The target is the bacterial protein GrpE.

Target sequence: MTKKQSNNFEKDSVKAAGKKNPRGMADGQPSDQATSEDDVTREIESAEHEAQLHHDKLLRVMAEFENFKKRMQREKEGIVKYGNEKLLESLLPSLDDLDRVLDHVSPDASEEAKNIADGVELVRKSLLTALEKHELKEIPALGEKFDPTVHEAISVVDDDDLEPGTIVSVHRKGYWLADRLLRPVMVSVVKGE

Starting nanobody (both chains numbered sequentially): QVQLQESGGGLVQAGGSLRVSCAASGRTSSIKVYAWFRQAPGKEREFLAAMDRIGSTGYGDSVRGRFTISRDYAKNSVDLQLDGLRPEDTAVYYCAARDEPGRVRRVDYQDYWGQGTQVTVSS

Predicted structure:
């Protein structure tokens, strides 16, 4: 307790004589043998003031610590949700290539080619299952109504029997990363009148 | 020209699972989209799921999260995995296909139909 109370506040009370002292001032009774009640009261009030200052500072530090904890928790959650974004974006062309391979398997292909295609499909499903554990989700589109927040129309087609804005084909799959759009679905839609 | 044959239907307890398959034969290279529908007694055919050639999928609202469409290349089939079955899922399940993209949800625009397979879910 002896140590530095920050700076020299008690010492700034420099005063003399003869009257009821203001708090923090006052000193000045030359009589050595008479310790005045004013001197004792002043010491008590100064100690109470310092205690209040430390209490207030403690409350502010506690509030700052709680705010820091909340901020760090939010940052950790963000890193868990989105920390893989660039990696996932770099994998999307490979997923597209797997889709393209499977799209080109002819119904007339040999049994060996079809067995290989089934193997590639198993690899694709396993990869997507693993990526879903990291919050990657495929955006549904086939036969859905066009939604410009998640779909990108790259062509329009005329069709008198379908409602305008119906998605008729998918050219490239789109994905969410958790609640963030990673890539929109590229689609063809029915033209409006 | 294109023939679709469903299989895998049957009787299952509520909460159970079943896999129905649609084998395609004939001139199947023209097919752009496969779809599954069902028809419960006294009701209209209902869209369940569709899949195109690049594996894009779409699902009906009543089955999203419970049913999964997939393809088996060796068997040249499009399968529907039925999970979490309920008595109201009792129906004849139909495979359908189109030579053109789109209209996957429209019963009246399918180019080919199978004969259906019965799925019965006991309470």
């Amino acid at each position: 307790m002896t140590k530095k109370q920050s700076n020299n506040f008690e010492k700034d009370s420099v005063k003399a004589a003869g009257k009821k002292n203001p708090r923090g001032m006052a000193d000045g009774q030359p009589s050595d043998q008479a310790t005045s009640e004013d001197d004792v009261t002043r010491e008590i009030e100064s100690a109470e003031h310092e205690a209040q200052l430390h209490h207030d500072k403690l409350l502010r530090v506690m509030a700052e610590f709680e705010n820091f904890k909340k901020r760090m928790q939010r940052e950790k959650e963000g890193i868990v949700k989105y920390g893989n974004e660039k990696l996932l974006e770099s994998l999307l062309p490979s997923l597209d290539d797997l889709d393209r391979v499977l799209d080109h398997v002819s119904p007339d292909a040999s049994e060996e080619a079809k067995n290989i295609a089934d193997g590639v499909e198993l690899v694709r499903k396993s990869l997507l299952t693993a990526l879903e554990k990291h919050e990657l989700k495929e955006i549904p589109a086939l036969g859905e109504k066009f939604d410009p927040t998640v779909h990108e129309a790259i062509s329009v087609v005329d069709d008198d029997d379908l409602e305008p804005g119906t998605i008729v084909s998918v050219h490239r799959k789109g994905y969410w990363l958790a609640d963030r759009l990673l890539r929109p679905v590229m689609v063809s839609v029915v033209k409006g009148e | 020209q294109v023939q679709l044959q469903e299989s895998g239907g049957g009787l299952v307890q509520a909460g159970g699972s079943l896999r129905v398959s649609c084998a395609a034969s004939g001139r199947t290279s023209s097919i752009k989209v496969y779809a599954w529908f069902r028809q419960a007694p006294g009701k209209e055919r209902e869209f369940l799921a569709a899949m195109d050639r690049i594996g894009s999928t779409g699902y009906g609202d009543s089955v999203r999260g419970r049913f999964t469409i997939s393809r088996d290349y060796a068997k040249n089939s499009v399968d529907l995995q039925l999970d979490g079955l309920r008595p109201e899922d009792t129906a004849v399940y139909y495979c359908a296909a189109r030579d053109e993209p789109g209209r996957v949800r429209r019963v009246d625009y399918q180019d080919y139909w199978g004969q259906g397979t019965q799925v019965t879910v006991s309470s």

All structures and binding outcomes described here come from computation, and none is measured experimentally.

## Candidate 1: S29T/P101I

Binder Ser29, in CDR1, rests against target Pro107, while Pro101, in CDR3, grazes target Val168 and Ser169. Swapping both leaves the prediction essentially unchanged. Thr29 meets target Lys114 and Ile101 leans on target Ser169, apparently trading one minor contact for another.

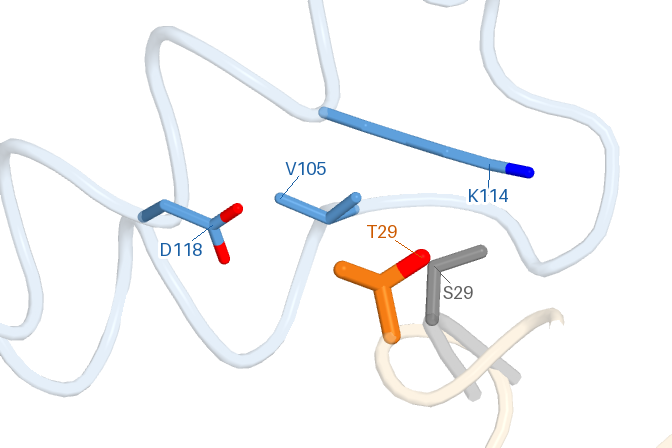
S29T beside target Val105, Lys114 and Asp118, with the old side chain overlaid in gray, the new one orange and target residues blue. Here and below, any dashes link polar atoms that lie close in one sampled model; a bond that most other predictions lack is treated as absent in the text.

## Candidate 2: S56D/P101K

Binder Ser56, in CDR2, touches target Val170, and Pro101 skims target Val168 and Ser169. The candidate scores level with the baseline. In a shifted pose, Asp56 contacts target Leu142 and Lys173. Lys101 forms a salt bridge with target Asp103 as binder Arg53 loses its own, so gains and losses may cancel.

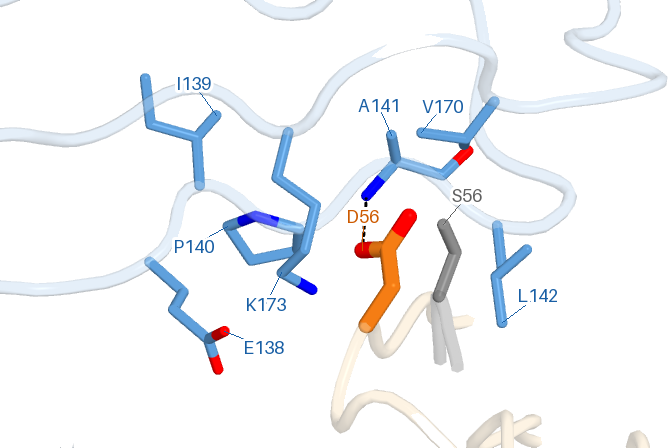
S56D among target Glu138, Leu142, Val170 and Lys173.

## Candidate 3: G55E

Lacking a side chain, binder Gly55 hardly reaches target Arg124, Glu138 and Lys173. With glutamate, the modelled interface improves. Glu55 lies against target Arg124 and forms a salt bridge with it, which probably outweighs the bridges lost by binder Arg53 and Arg103. G55E enters the baseline.

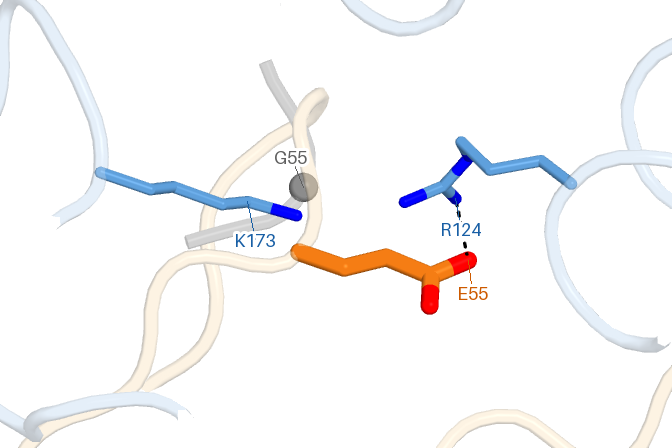
G55E with target Arg124 and Lys173.

## Candidate 4: R103E

Binder Arg103 pairs with target Asp159. Reversing its charge has a neutral predicted effect. Glu103 touches target Thr166 instead, and binder Arg53 regains its bridge to target Asp103, perhaps compensating. The swap is set aside.

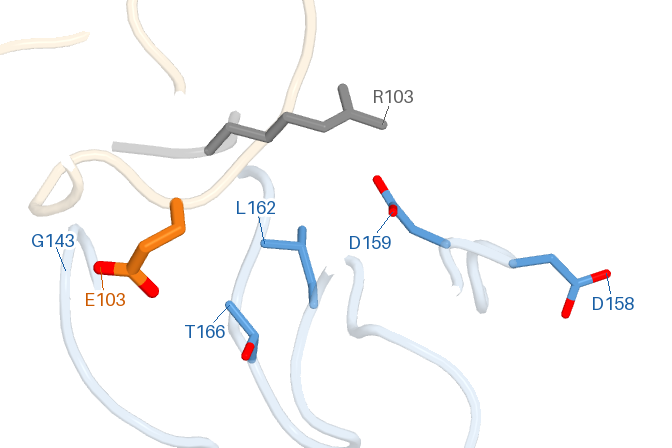
R103E near target Asp159, Leu162 and Thr166.

## Candidate 5: G58D/R106K

Binder Gly58 lightly touches target Pro140, Ala141, Leu142 and Glu144; Arg106 contacts target Leu162 and holds target Asp161 by a salt bridge and a hydrogen bond. This candidate is predicted to bind far worse. Lys106 keeps the hydrogen bond but loses the bridge, while Asp58 meets Leu142 close to Glu144 and the pose moves. Crowding, repulsion between the acids and the lost bridge could all contribute.

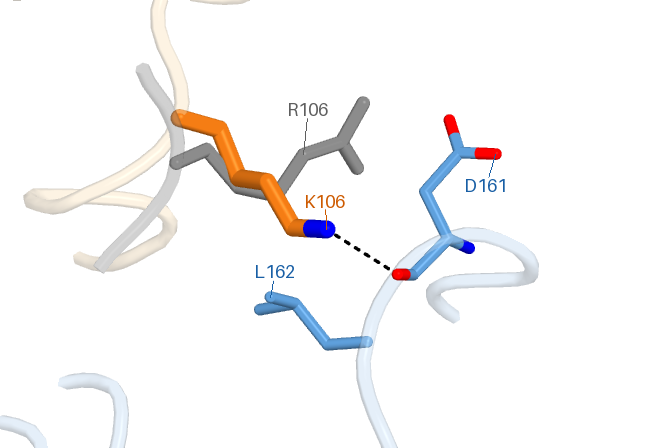
R106K with target Asp161 and Leu162.

## Candidate 6: S56L/G58D

Binder Ser56 lies on target Val170, and Gly58 borders the target's Leu142 loop. The modelled interface deteriorates sharply. Leu56 reaches target Val170 and Lys173, and Asp58 contacts Leu142, but the binder shifts and its Ala50 and Asp52 leave that leucine. Asp58, shared with the previous candidate, is a plausible cause, though it is never tested alone.

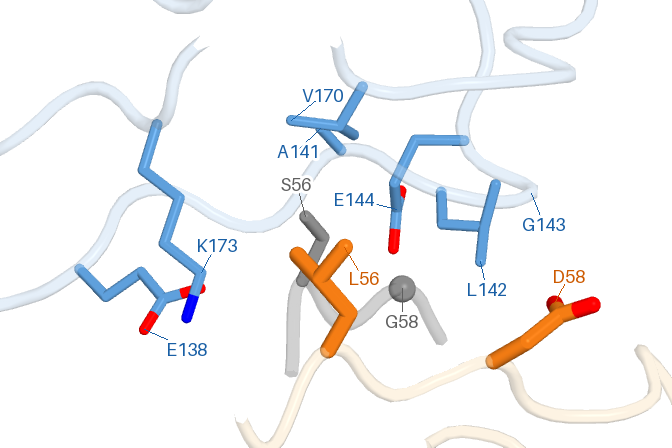
S56L/G58D among target Leu142, Glu144, Val170 and Lys173.

## Candidate 7: G58H/R103K

These swaps replace binder Gly58, beside target Leu142, and Arg103, the partner of target Asp159. The pair comes out far behind in the prediction. Lys103 bridges target Asp159 and Asp161, and His58 hydrogen-bonds to the Leu142 backbone. However, binder Thr57 loses its backbone hydrogen bonds to target Ala141 and Leu142, suggesting that the ring pushes the chains apart.

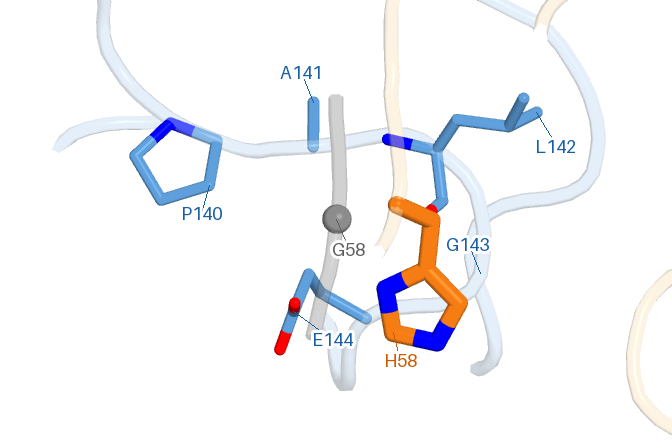
G58H beside target Ala141, Leu142, Gly143 and Glu144.

## Candidate 8: G58A

Here binder Gly58, at the edge of the same target loop, gains only a methyl group. The result is inferior by the score. Ala58 contacts target Leu142, but the pose shifts and binder Ala50 and Asp52 again lose that residue. In this baseline's pose, even a small side chain seems hard to accommodate.

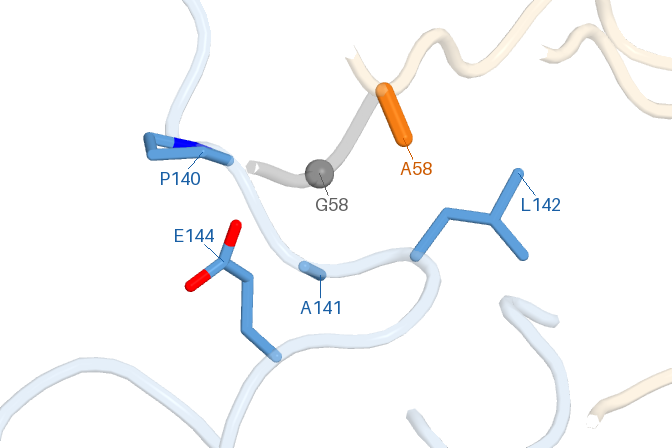
G58A with target Pro140, Ala141, Leu142 and Glu144.

## Candidate 9: E55L/R103E

Binder Glu55 and Arg103 form salt bridges with target Arg124 and Asp159, respectively. Replacing both has a positive predicted effect, and the pair joins the baseline. Leu55 still lies against Arg124, suggesting that packing matters more there than charge, and Glu103 contacts target Leu162 and Thr166. The pose shifts, and binder Arg53 recovers its bonds to target Asp103. Since R103E alone is neutral, the gain probably involves Leu55, either by itself or in combination.

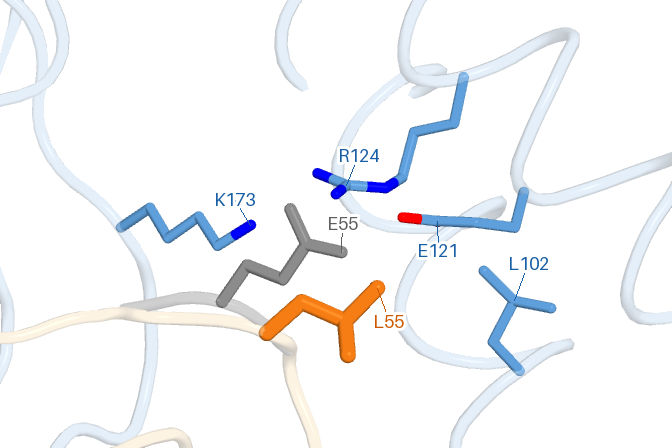
E55L among target Leu102, Glu121, Arg124 and Lys173.

## Candidate 10: I54Y/Y109H

Binder Ile54 sits against target Val170 and Lys173, and Tyr109 against target Asp161 and Leu162. By the score, the candidate is greatly inferior. Tyr54 hydrogen-bonds to target Asp103 but leaves Val170, and His109 retains only Leu162. Binder Glu103 also approaches the like charge of target Glu163. Reduced packing at either swapped position could explain the decline.

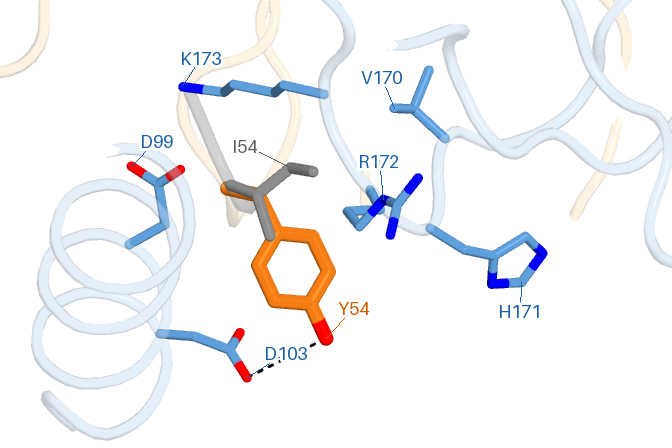
I54Y near target Asp99, Asp103, Val170 and Lys173.

## Candidate 11: L55N/R106N

Binder Leu55 rests on target Arg124, while Arg106 contacts target Leu162 and the backbone of target Asp161. The prediction hardly moves, and the baseline stands. Asn55 keeps the Arg124 contact and adds a hydrogen bond to target Asp99, whereas Asn106 finds no lasting partner. The swaps may offset each other, or both may matter little.

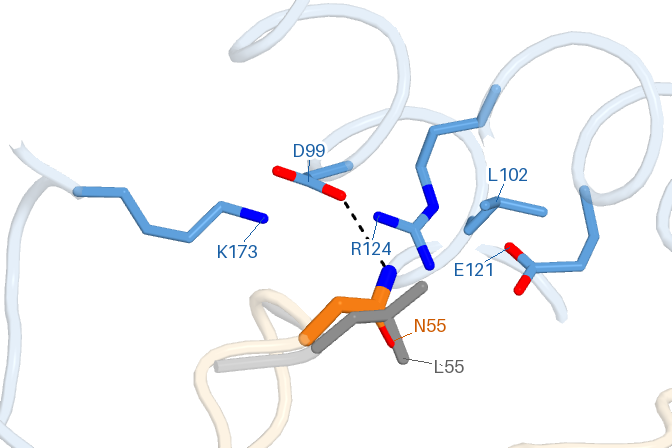
L55N with target Asp99, Glu121 and Arg124.

## Candidate 12: Y109G

Binder Tyr109 lies across target Asp161 and Leu162. Without its side chain, the nanobody is predicted to bind worse. Gly109 makes no stable contact and other contacts are unchanged, so the aromatic ring probably supplies useful packing on this target loop.

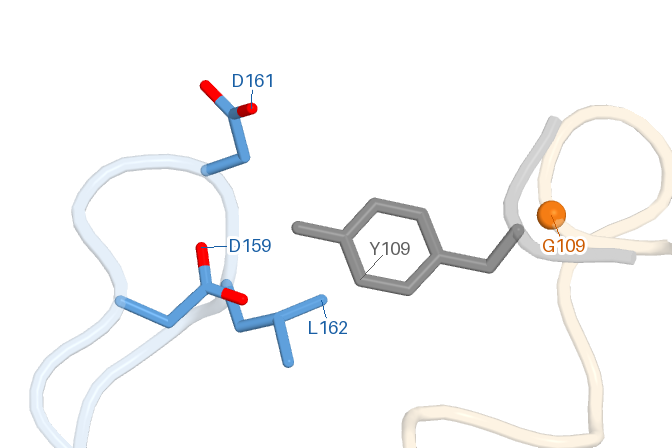
Y109G beside target Asp159, Asp161 and Leu162.

## Candidate 13: V104L

Binder Val104 makes a hydrophobic contact with target Leu142. The predicted effect of lengthening it is negative. Leu104 additionally reaches target Gly143, but binder Pro101, Glu103 and Arg105 lose their packing against target Val168, Thr166 and Gly143, respectively. The extra bulk may displace its CDR3 neighbours.

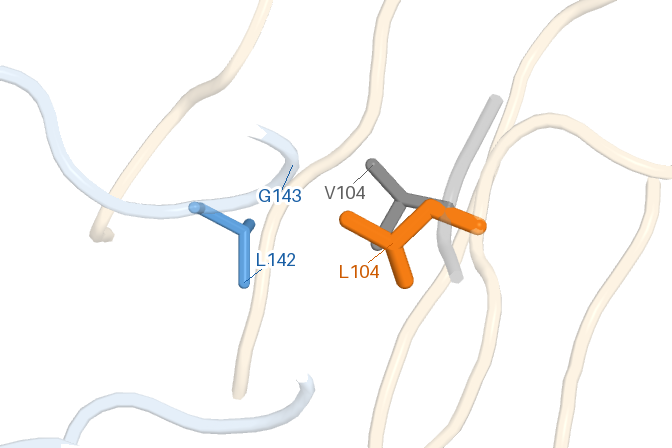
V104L with target Leu142 and Gly143.

## Candidate 14: S56E/V104A

Binder Ser56 now only brushes target Glu138, Leu142, Val170 and Lys173, while Val104 leans on Leu142. The candidate falls far behind in the prediction. No reliable pose emerges, so contacts cannot explain the result; repulsion from Glu138 and reduced packing on Leu142 remain conjectures.

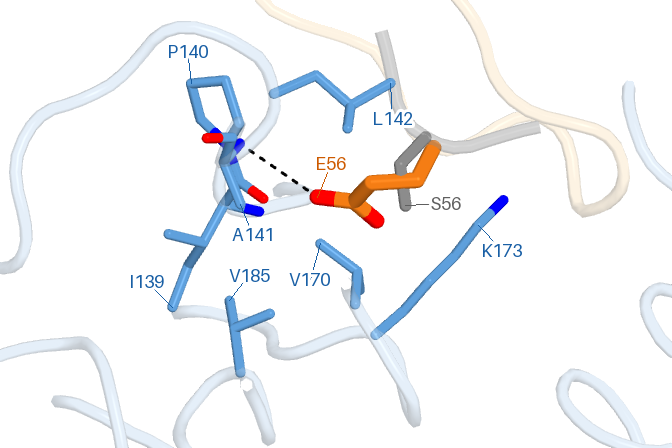
S56E with target Leu142, Val170 and Lys173.

## Candidate 15: G58A/R98M

Binder Gly58 scarcely meets target Leu142, and Arg98, in CDR3, has no consistent target contact. The candidate comes out ahead in the prediction, and both swaps are kept. Ala58 and binder Ser56 settle against Leu142, binder Ile54 gains target Asp99, and binder Tyr109 gains target Asp159. Met98 finds no stable partner. The contrast with candidate 8 suggests either that the pose adopted with E55L/R103E leaves room for alanine or that Met98 acts indirectly.

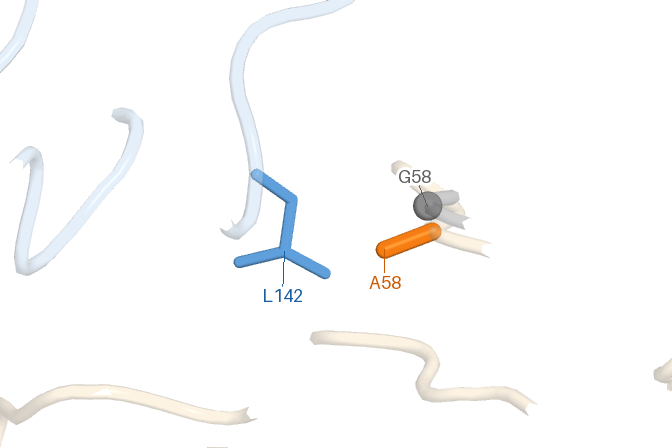
G58A beside target Leu142.

## The resulting design

Candidate 15 is the best overall. It carries G55L/G58A/R98M/R103E relative to the start and is predicted to bind far better, with a confidently modelled interface.

Final sequence: QVQLQESGGGLVQAGGSLRVSCAASGRTSSIKVYAWFRQAPGKEREFLAAMDRILSTAYGDSVRGRFTISRDYAKNSVDLQLDGLRPEDTAVYYCAAMDEPGEVRRVDYQDYWGQGTQVTVSS

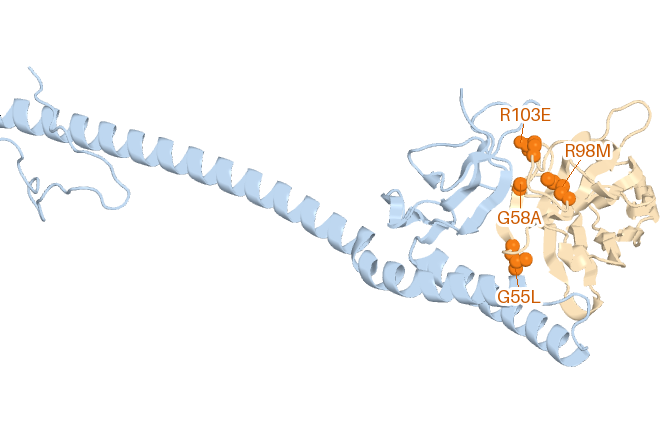
The final complex, with the target pale blue, the binder pale orange and side chains that differ from the start as orange spheres.

The predictions favor closely fitted packing supported by polar anchors. In CDR2, Arg53 pairs with target Asp103, aliphatic Ile54 contacts target Asp99, Asp103 and Lys173, and position 55 benefits from a side chain, such as leucine, that reaches target Arg124. Target Leu142 is best surrounded by compact binder residues: Asp52, Ser56, Ala58 and Val104. In CDR3, aromatic Tyr109 covers target Asp159 and Leu162, while binder position 103 tolerates either charge. Framework Tyr73 against the target helices, binder Gly102 on the backbone of target Val168 and binder Arg105 opposite target Glu144 also support the modelled interface, although no swap tests them.

The predictions disfavor removing the ring at binder position 109 or enlarging Val104. On the less direct evidence of paired swaps, they also disfavor tyrosine at binder position 54 and acidic or bulky residues at 58, where even alanine appears to fit only when the rest of the design accommodates it.